Editing a nanobody against a MafI family immunity protein

The target is a MafI family immunity protein from Pseudomonadota, or possibly one domain of it: MENEIQRTIISLIQRFRGRLADELLDDYQSTAEHGEWGVAFENLCEQLFEFDVFPSEQEFQNICELGESMKIDPQKWCFLAPPKS

The starting nanobody, numbered sequentially along its chain, is: QVQLVESGGGLVQAGDSLTLSCAASGRPSNRKAMGWFRQHPGKEREFVASIRISYDYEYYADSVKGRFTISRDDVKNMVYLQMNSLKPEDTAVYYCAAFVRPDMTSGGKLRSYWGQGTQVTVSS

Predicted complex (target, then binder):
Amino acid sequence: MENEIQRTIISLIQRFRGRLADELLDDYQSTAEHGEWGVAFENLCEQLFEFDVFPSEQEFQNICELGESMKIDPQKWCFLAPPKS
Amino acid sequence: QVQLVESGGGLVQAGDSLTLSCAASGRPSNRKAMGWFRQHPGKEREFVASIRISYDYEYYADSVKGRFTISRDDVKNMVYLQMNSLKPEDTAVYYCAAFVRPDMTSGGKLRSYWGQGTQVTVSS
């Protein structure tokens, strides 16, 4: 049975279709499906940061919640924050 | 390589203000983001504030929102942390950090660089 974290990560990955290359997102989806949730999350965050893809406020909130639940170092996502206004 | 030197720490009283400075050297165009972290005695380093260099997007930890402001001066290669309404809980070593764009020698990976830290002590 799939973990709630796995379902959430895959849902988050799909939201970036059209903003990151499909090949990258397919790889991260597969990584998450094989139980490597932290790796998929960190890879996604790194690519969002590298290519200056800013999540929406809600997407960023989801990223923060996932990172905290997996106890990942905040430096992996803190710079993804979109503008407040 | 990016080198970072913090300054401006010291002993102040609760309610006071203090400005930390971070002097950066090296290739300024490689920096994507800069930020401040702090480490309380006996605890792990925690996030304080960050700024995206090309976009001026700021993000703050909940514990400092409304009291701390991050800013930068590209001409001087400086990043600042204005700390207002200081509390004893803000006592920590404050570290400046930079996150740089990959270049050909980094194999495409982002790199982080850290300063030596500056002590801020807030007495009641």

All structures and binding effects here are model predictions, and experiments might show something different.

The first variant is S50Y/Y59M, both in CDR2. Binder S50 grazes target C78 and F79, while Y59 rests against target F60, C78 and A81. The pair is predicted to bind much worse, so the starting design remains the incumbent, the best so far. No reliable pose emerges. Tyrosine may crowd position 50, or methionine may be a poor substitute for a flat ring.

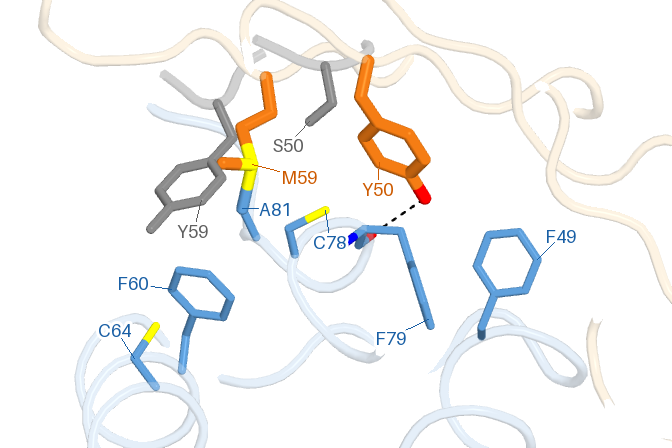
Y59M and S50Y near target F49, F60, C64, C78, F79 and A81, with old side chains gray, new ones orange and target residues blue. Only one of the repeated predictions is pictured each time, with dashes for its possible hydrogen bonds; only those that persist from model to model count as bonds in the text.

Next comes Y57S/P102T. In CDR2, Y57 lies against target F54 and P83; in CDR3, P102 brushes target E50. Predicted affinity is about unchanged, and the incumbent stays. Serine still meets P83 and hydrogen bonds to the target's A81 backbone, while T102 remains peripheral. The ring at 57 appears dispensable.

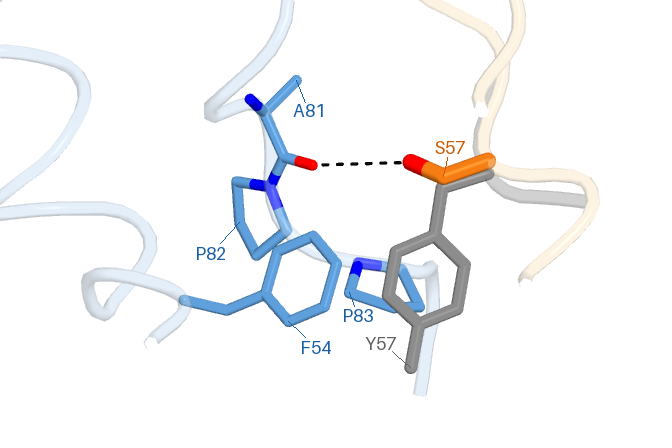
Y57S with target F54, A81, P82 and P83.

Y57T/F99G replaces the same tyrosine along with CDR3's F99, which nestles against target F49, Q75 and F79. This is expected to reduce affinity and is dropped. The pose is uncertain, but since position 57 tolerated serine, suspicion falls on stripping a large hydrophobic side chain from 99.

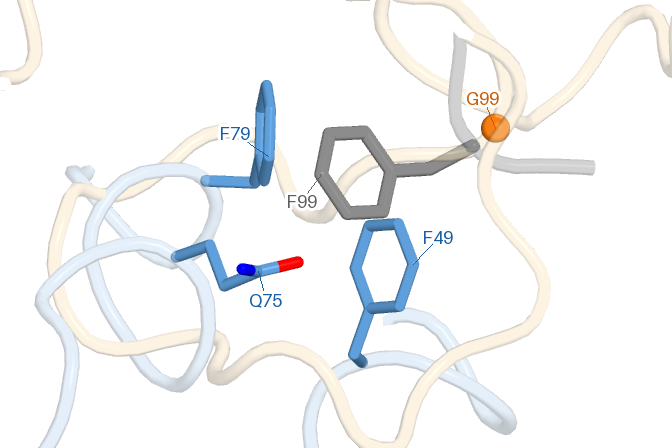
F99G laid onto the earlier design's pose, with target F49, Q75 and F79.

F99V/K109R changes that phenylalanine again, plus a CDR3 lysine that skims target E46. It is predicted to bind worse, again without a dependable pose. Valine is hydrophobic but may be too short to reach the target's rings, though K109R could contribute.

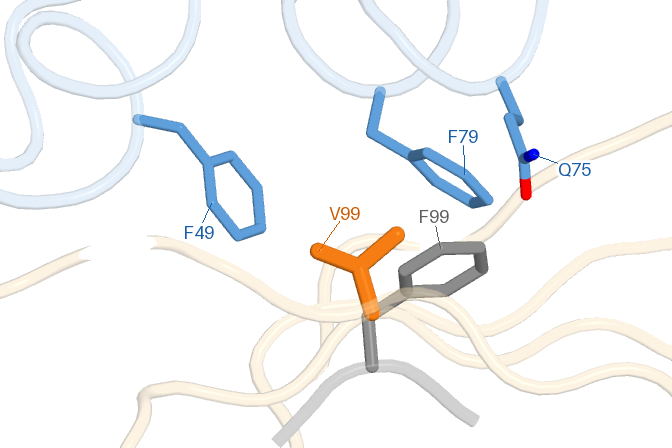
F99V with target F49, Q75 and F79.

Y57G/S112T removes the ring beside target F54 and P83 and alters a CDR3 serine just touching target Q75. It is expected to enhance affinity and becomes the incumbent. T112 hydrogen bonds to Q75, while G57 only grazes target A81 through P83. Binder S50 gains a hydrogen bond to the target's C78 backbone, and Y55 shifts from target D52 toward P83. A salt bridge from binder R45 to target D73 disappears. The gain may come from the threonine, from CDR2 settling differently, or both.

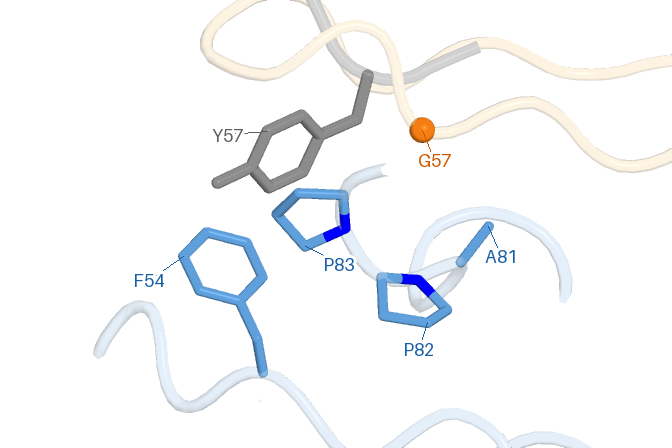
Y57G with target F54, A81, P82 and P83.

R52Q/Y59T changes two well-connected CDR2 residues. R52 lies against target F49 and F54, forms a salt bridge with D52 and hydrogen bonds to the F79 backbone. Y59 now contacts target F60, C64, W77 and C78. Predicted binding is much worse, with no trustworthy pose, and the incumbent holds. Glutamine lacks the charge and threonine the broad surface; either loss could be costly.

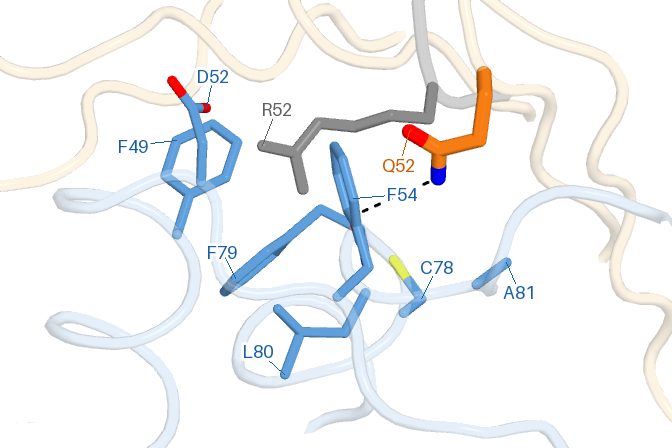
R52Q with target F49, D52, F54, C78, F79, L80 and A81.

In D56S/R101F, the CDR2 aspartate lightly touches target K84, and the CDR3 arginine leans on target E50. The variant is expected to reduce affinity and is set aside. F101 spreads over target E46, F49 and E50, but S56 has no lasting contact, and CDR1's K32 loses its hydrogen bonds to the target's F49 and E50 backbones. Those losses may outweigh the new packing, though neither edit can be singled out.

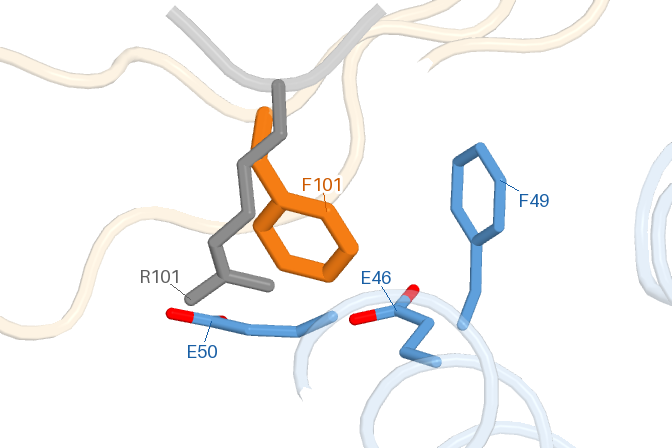
R101F with target E46, F49 and E50.

Y59R/T112N replaces the tyrosine on the target's F60 patch and the threonine bonded to target Q75. It is predicted to bind far worse and yields no convincing pose. A charged group probably suits that largely hydrophobic patch poorly, and asparagine may not reproduce the threonine's bond.

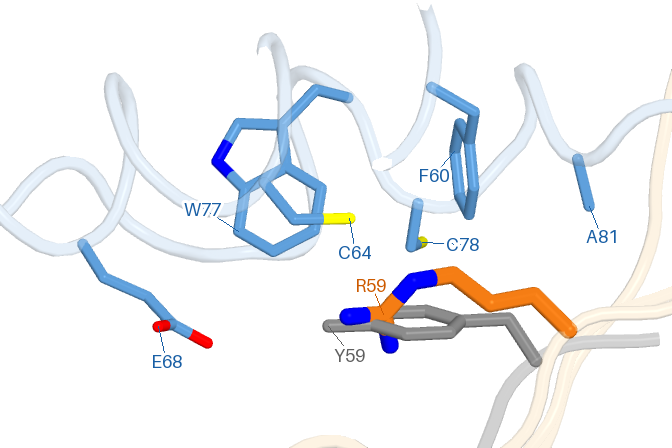
Y59R with target F60, C64, E68, W77, C78 and A81.

V100G/R101H edits neighbors in CDR3: a valine with no consistent target contact and the arginine against target E50. Predicted affinity improves, making this the incumbent. H101 hydrogen bonds to E50, and G100 comes just within reach of target F49. Glycine may let the loop adopt a shape that favors the histidine's bond, but their contributions are not separated.

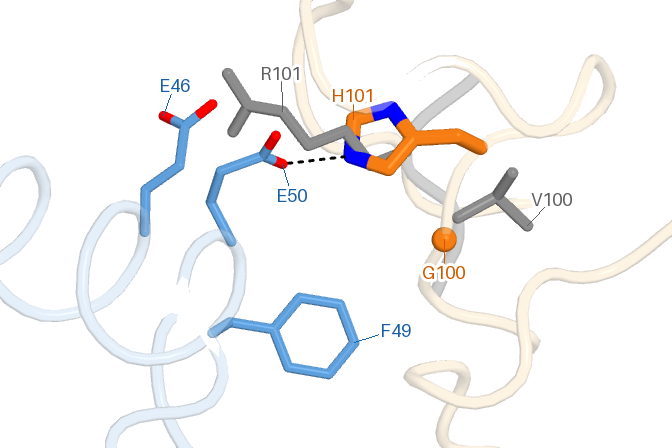
R101H and V100G with target E46, F49 and E50.

D56R/T112S changes an aspartate that now has no stable target contact, and the threonine bonded to target Q75. It is expected to reduce affinity sharply and is discarded. S112 loses the hydrogen bond, while R56 grazes target P83 and K84. Threonine's methyl may help orient its hydroxyl, and arginine beside a lysine may add repulsion.

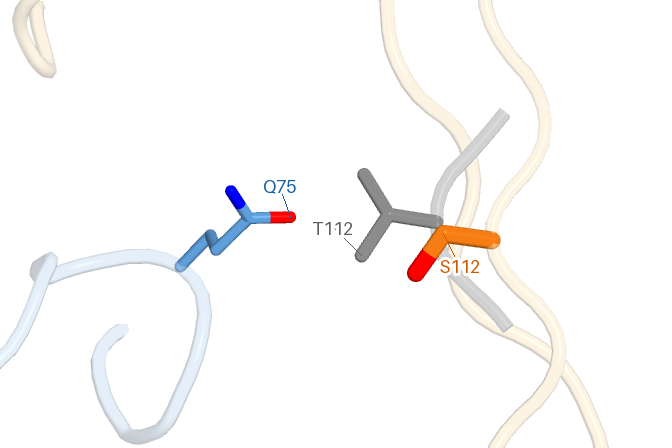
T112S with target Q75.

S54R/H101F pairs a CDR2 serine that makes no regular target contact with the histidine bonded to target E50. It is predicted to bind better and takes over as incumbent. F101 packs against target F49 and E50, R54 finds no steady partner, and binder Y55 and E58 lose packing on target P83 and K84, respectively. Aromatic packing is a plausible benefit. Yet F101 also appeared in a losing variant, so context, perhaps G100 or the retained D56, seems to matter.

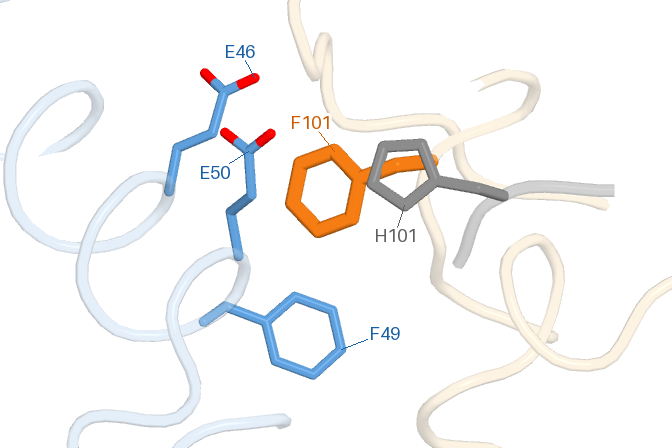
H101F with target E46, F49 and E50.

Y59E/G107R changes the tyrosine against target F60, C64, W77 and C78, plus a CDR3 glycine without sustained target contact. Binding is predicted to be much worse, and the pose is unresolved. Burying a carboxylate there is likely expensive. Every variant replacing Y59 has fared very poorly, although each carried a second edit.

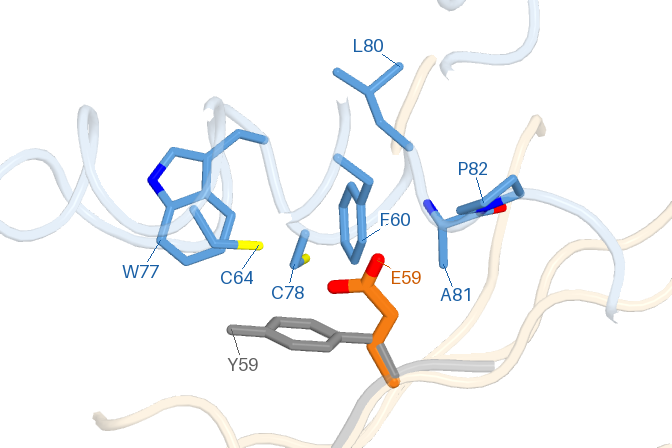
Y59E laid onto the earlier design's pose, with target F60, C64, W77, C78, L80, A81 and P82.

G57S/E58T acts on CDR2, where G57 skims target A81 through P83 and E58 forms a salt bridge with target K84. The pair is expected to enhance affinity and is carried forward. S57 hydrogen bonds to the target's A81 backbone. T58 gives up the salt bridge, but binder D56 gains a backbone-to-backbone hydrogen bond with K84. Binder A33 also loses contact with target F79. Backbone bonding along this target loop may be worth more than the charge pair.

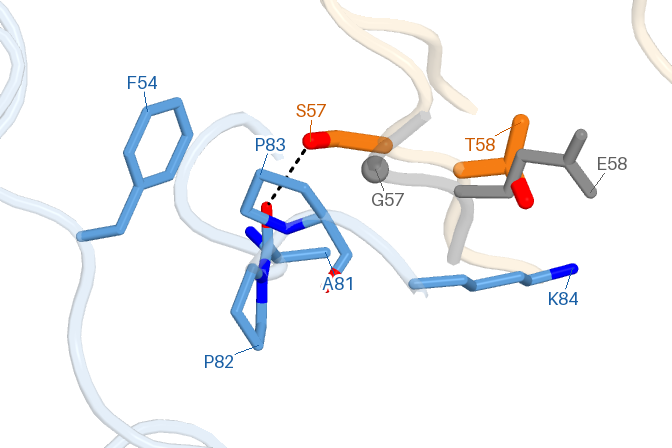
G57S and E58T with target F54, A81, P82, P83 and K84.

G108R/R111K alters a CDR3 glycine at the edge of target E50 and an arginine with no persistent target contact. Predicted binding is essentially the same, so the incumbent stands. R108 forms a salt bridge with E50, while K111 stays unengaged. The bridge may only repay the cost of shedding water and restraining a long side chain.

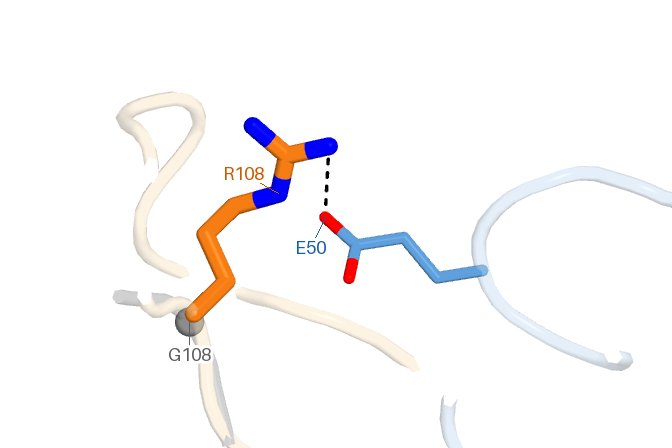
G108R with target E50.

Y55V/F101Y changes the CDR2 ring on target D52 and F54 and the CDR3 ring on target F49 and E50. It is predicted to bind worse and is not kept. Y101 preserves its packing and adds a hydrogen bond to the target's E46 backbone, while V55 keeps F54 but trades D52 for P83. The smaller residue at 55 may be responsible, or the new hydroxyl may cost more than its bond returns.

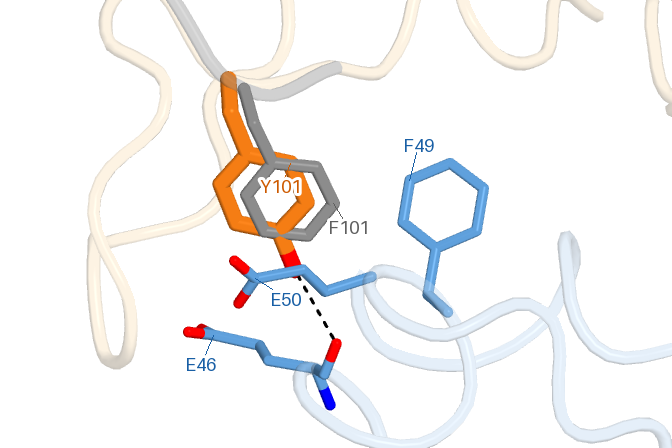
F101Y with target E46, F49 and E50.

M34Y/G108R combines a CDR1 methionine lacking steady target contact with the glycine near target E50. It is expected to reduce affinity, leaving the incumbent in place. R108 again bridges to E50, and Y34 does not engage the target. Binder R52 shifts toward target L80, losing its F49 packing, D52 salt bridge and F79 backbone bond. Because G108R was in a neutral variant earlier, the likelier cause is the bulky tyrosine disturbing the binding loops indirectly.

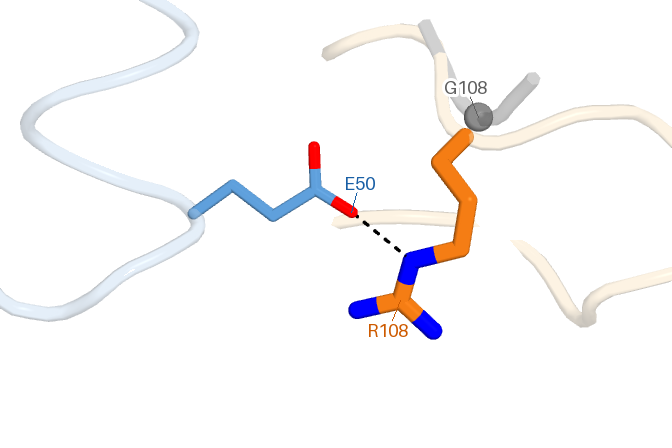
G108R with target E50.

The best design carries S54R/Y57S/E58T/V100G/R101F/S112T. It is predicted to bind far better than the start, with a confidently modelled interface: QVQLVESGGGLVQAGDSLTLSCAASGRPSNRKAMGWFRQHPGKEREFVASIRIRYDSTYYADSVKGRFTISRDDVKNMVYLQMNSLKPEDTAVYYCAAFGFPDMTSGGKLRTYWGQGTQVTVSS

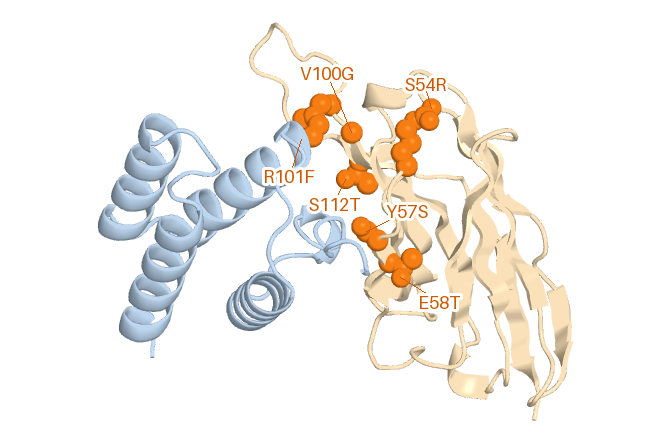
The whole final complex, with the target pale blue, the binder pale orange and side chains that differ from the start as orange spheres.

For this target, the predictions favor aromatic residues on two patches: binder Y59 against target F60, C64, W77 and C78, and binder F99, supported by L110, against target F49 and F79. Binder F101, in the loop carrying G100, extends the cover over F49, while Y55 lies on target D52 and F54 and framework F37 and F47 meet the target's P74 to C78 stretch. Positive side chains at binder 32 and 52 pair with target D52 and bond to nearby backbone. Small hydroxyl-bearing residues suit the other polar sites: binder S50 and S57 at the target's C78 and A81 backbones, and T112 at target Q75.

The predictions argue against replacing Y59, shrinking F99, removing R52's charge or adding bulk at binder 34 or 50, with the caveat that all edits came in pairs. An extra salt bridge to target E50 brings no clear predicted gain.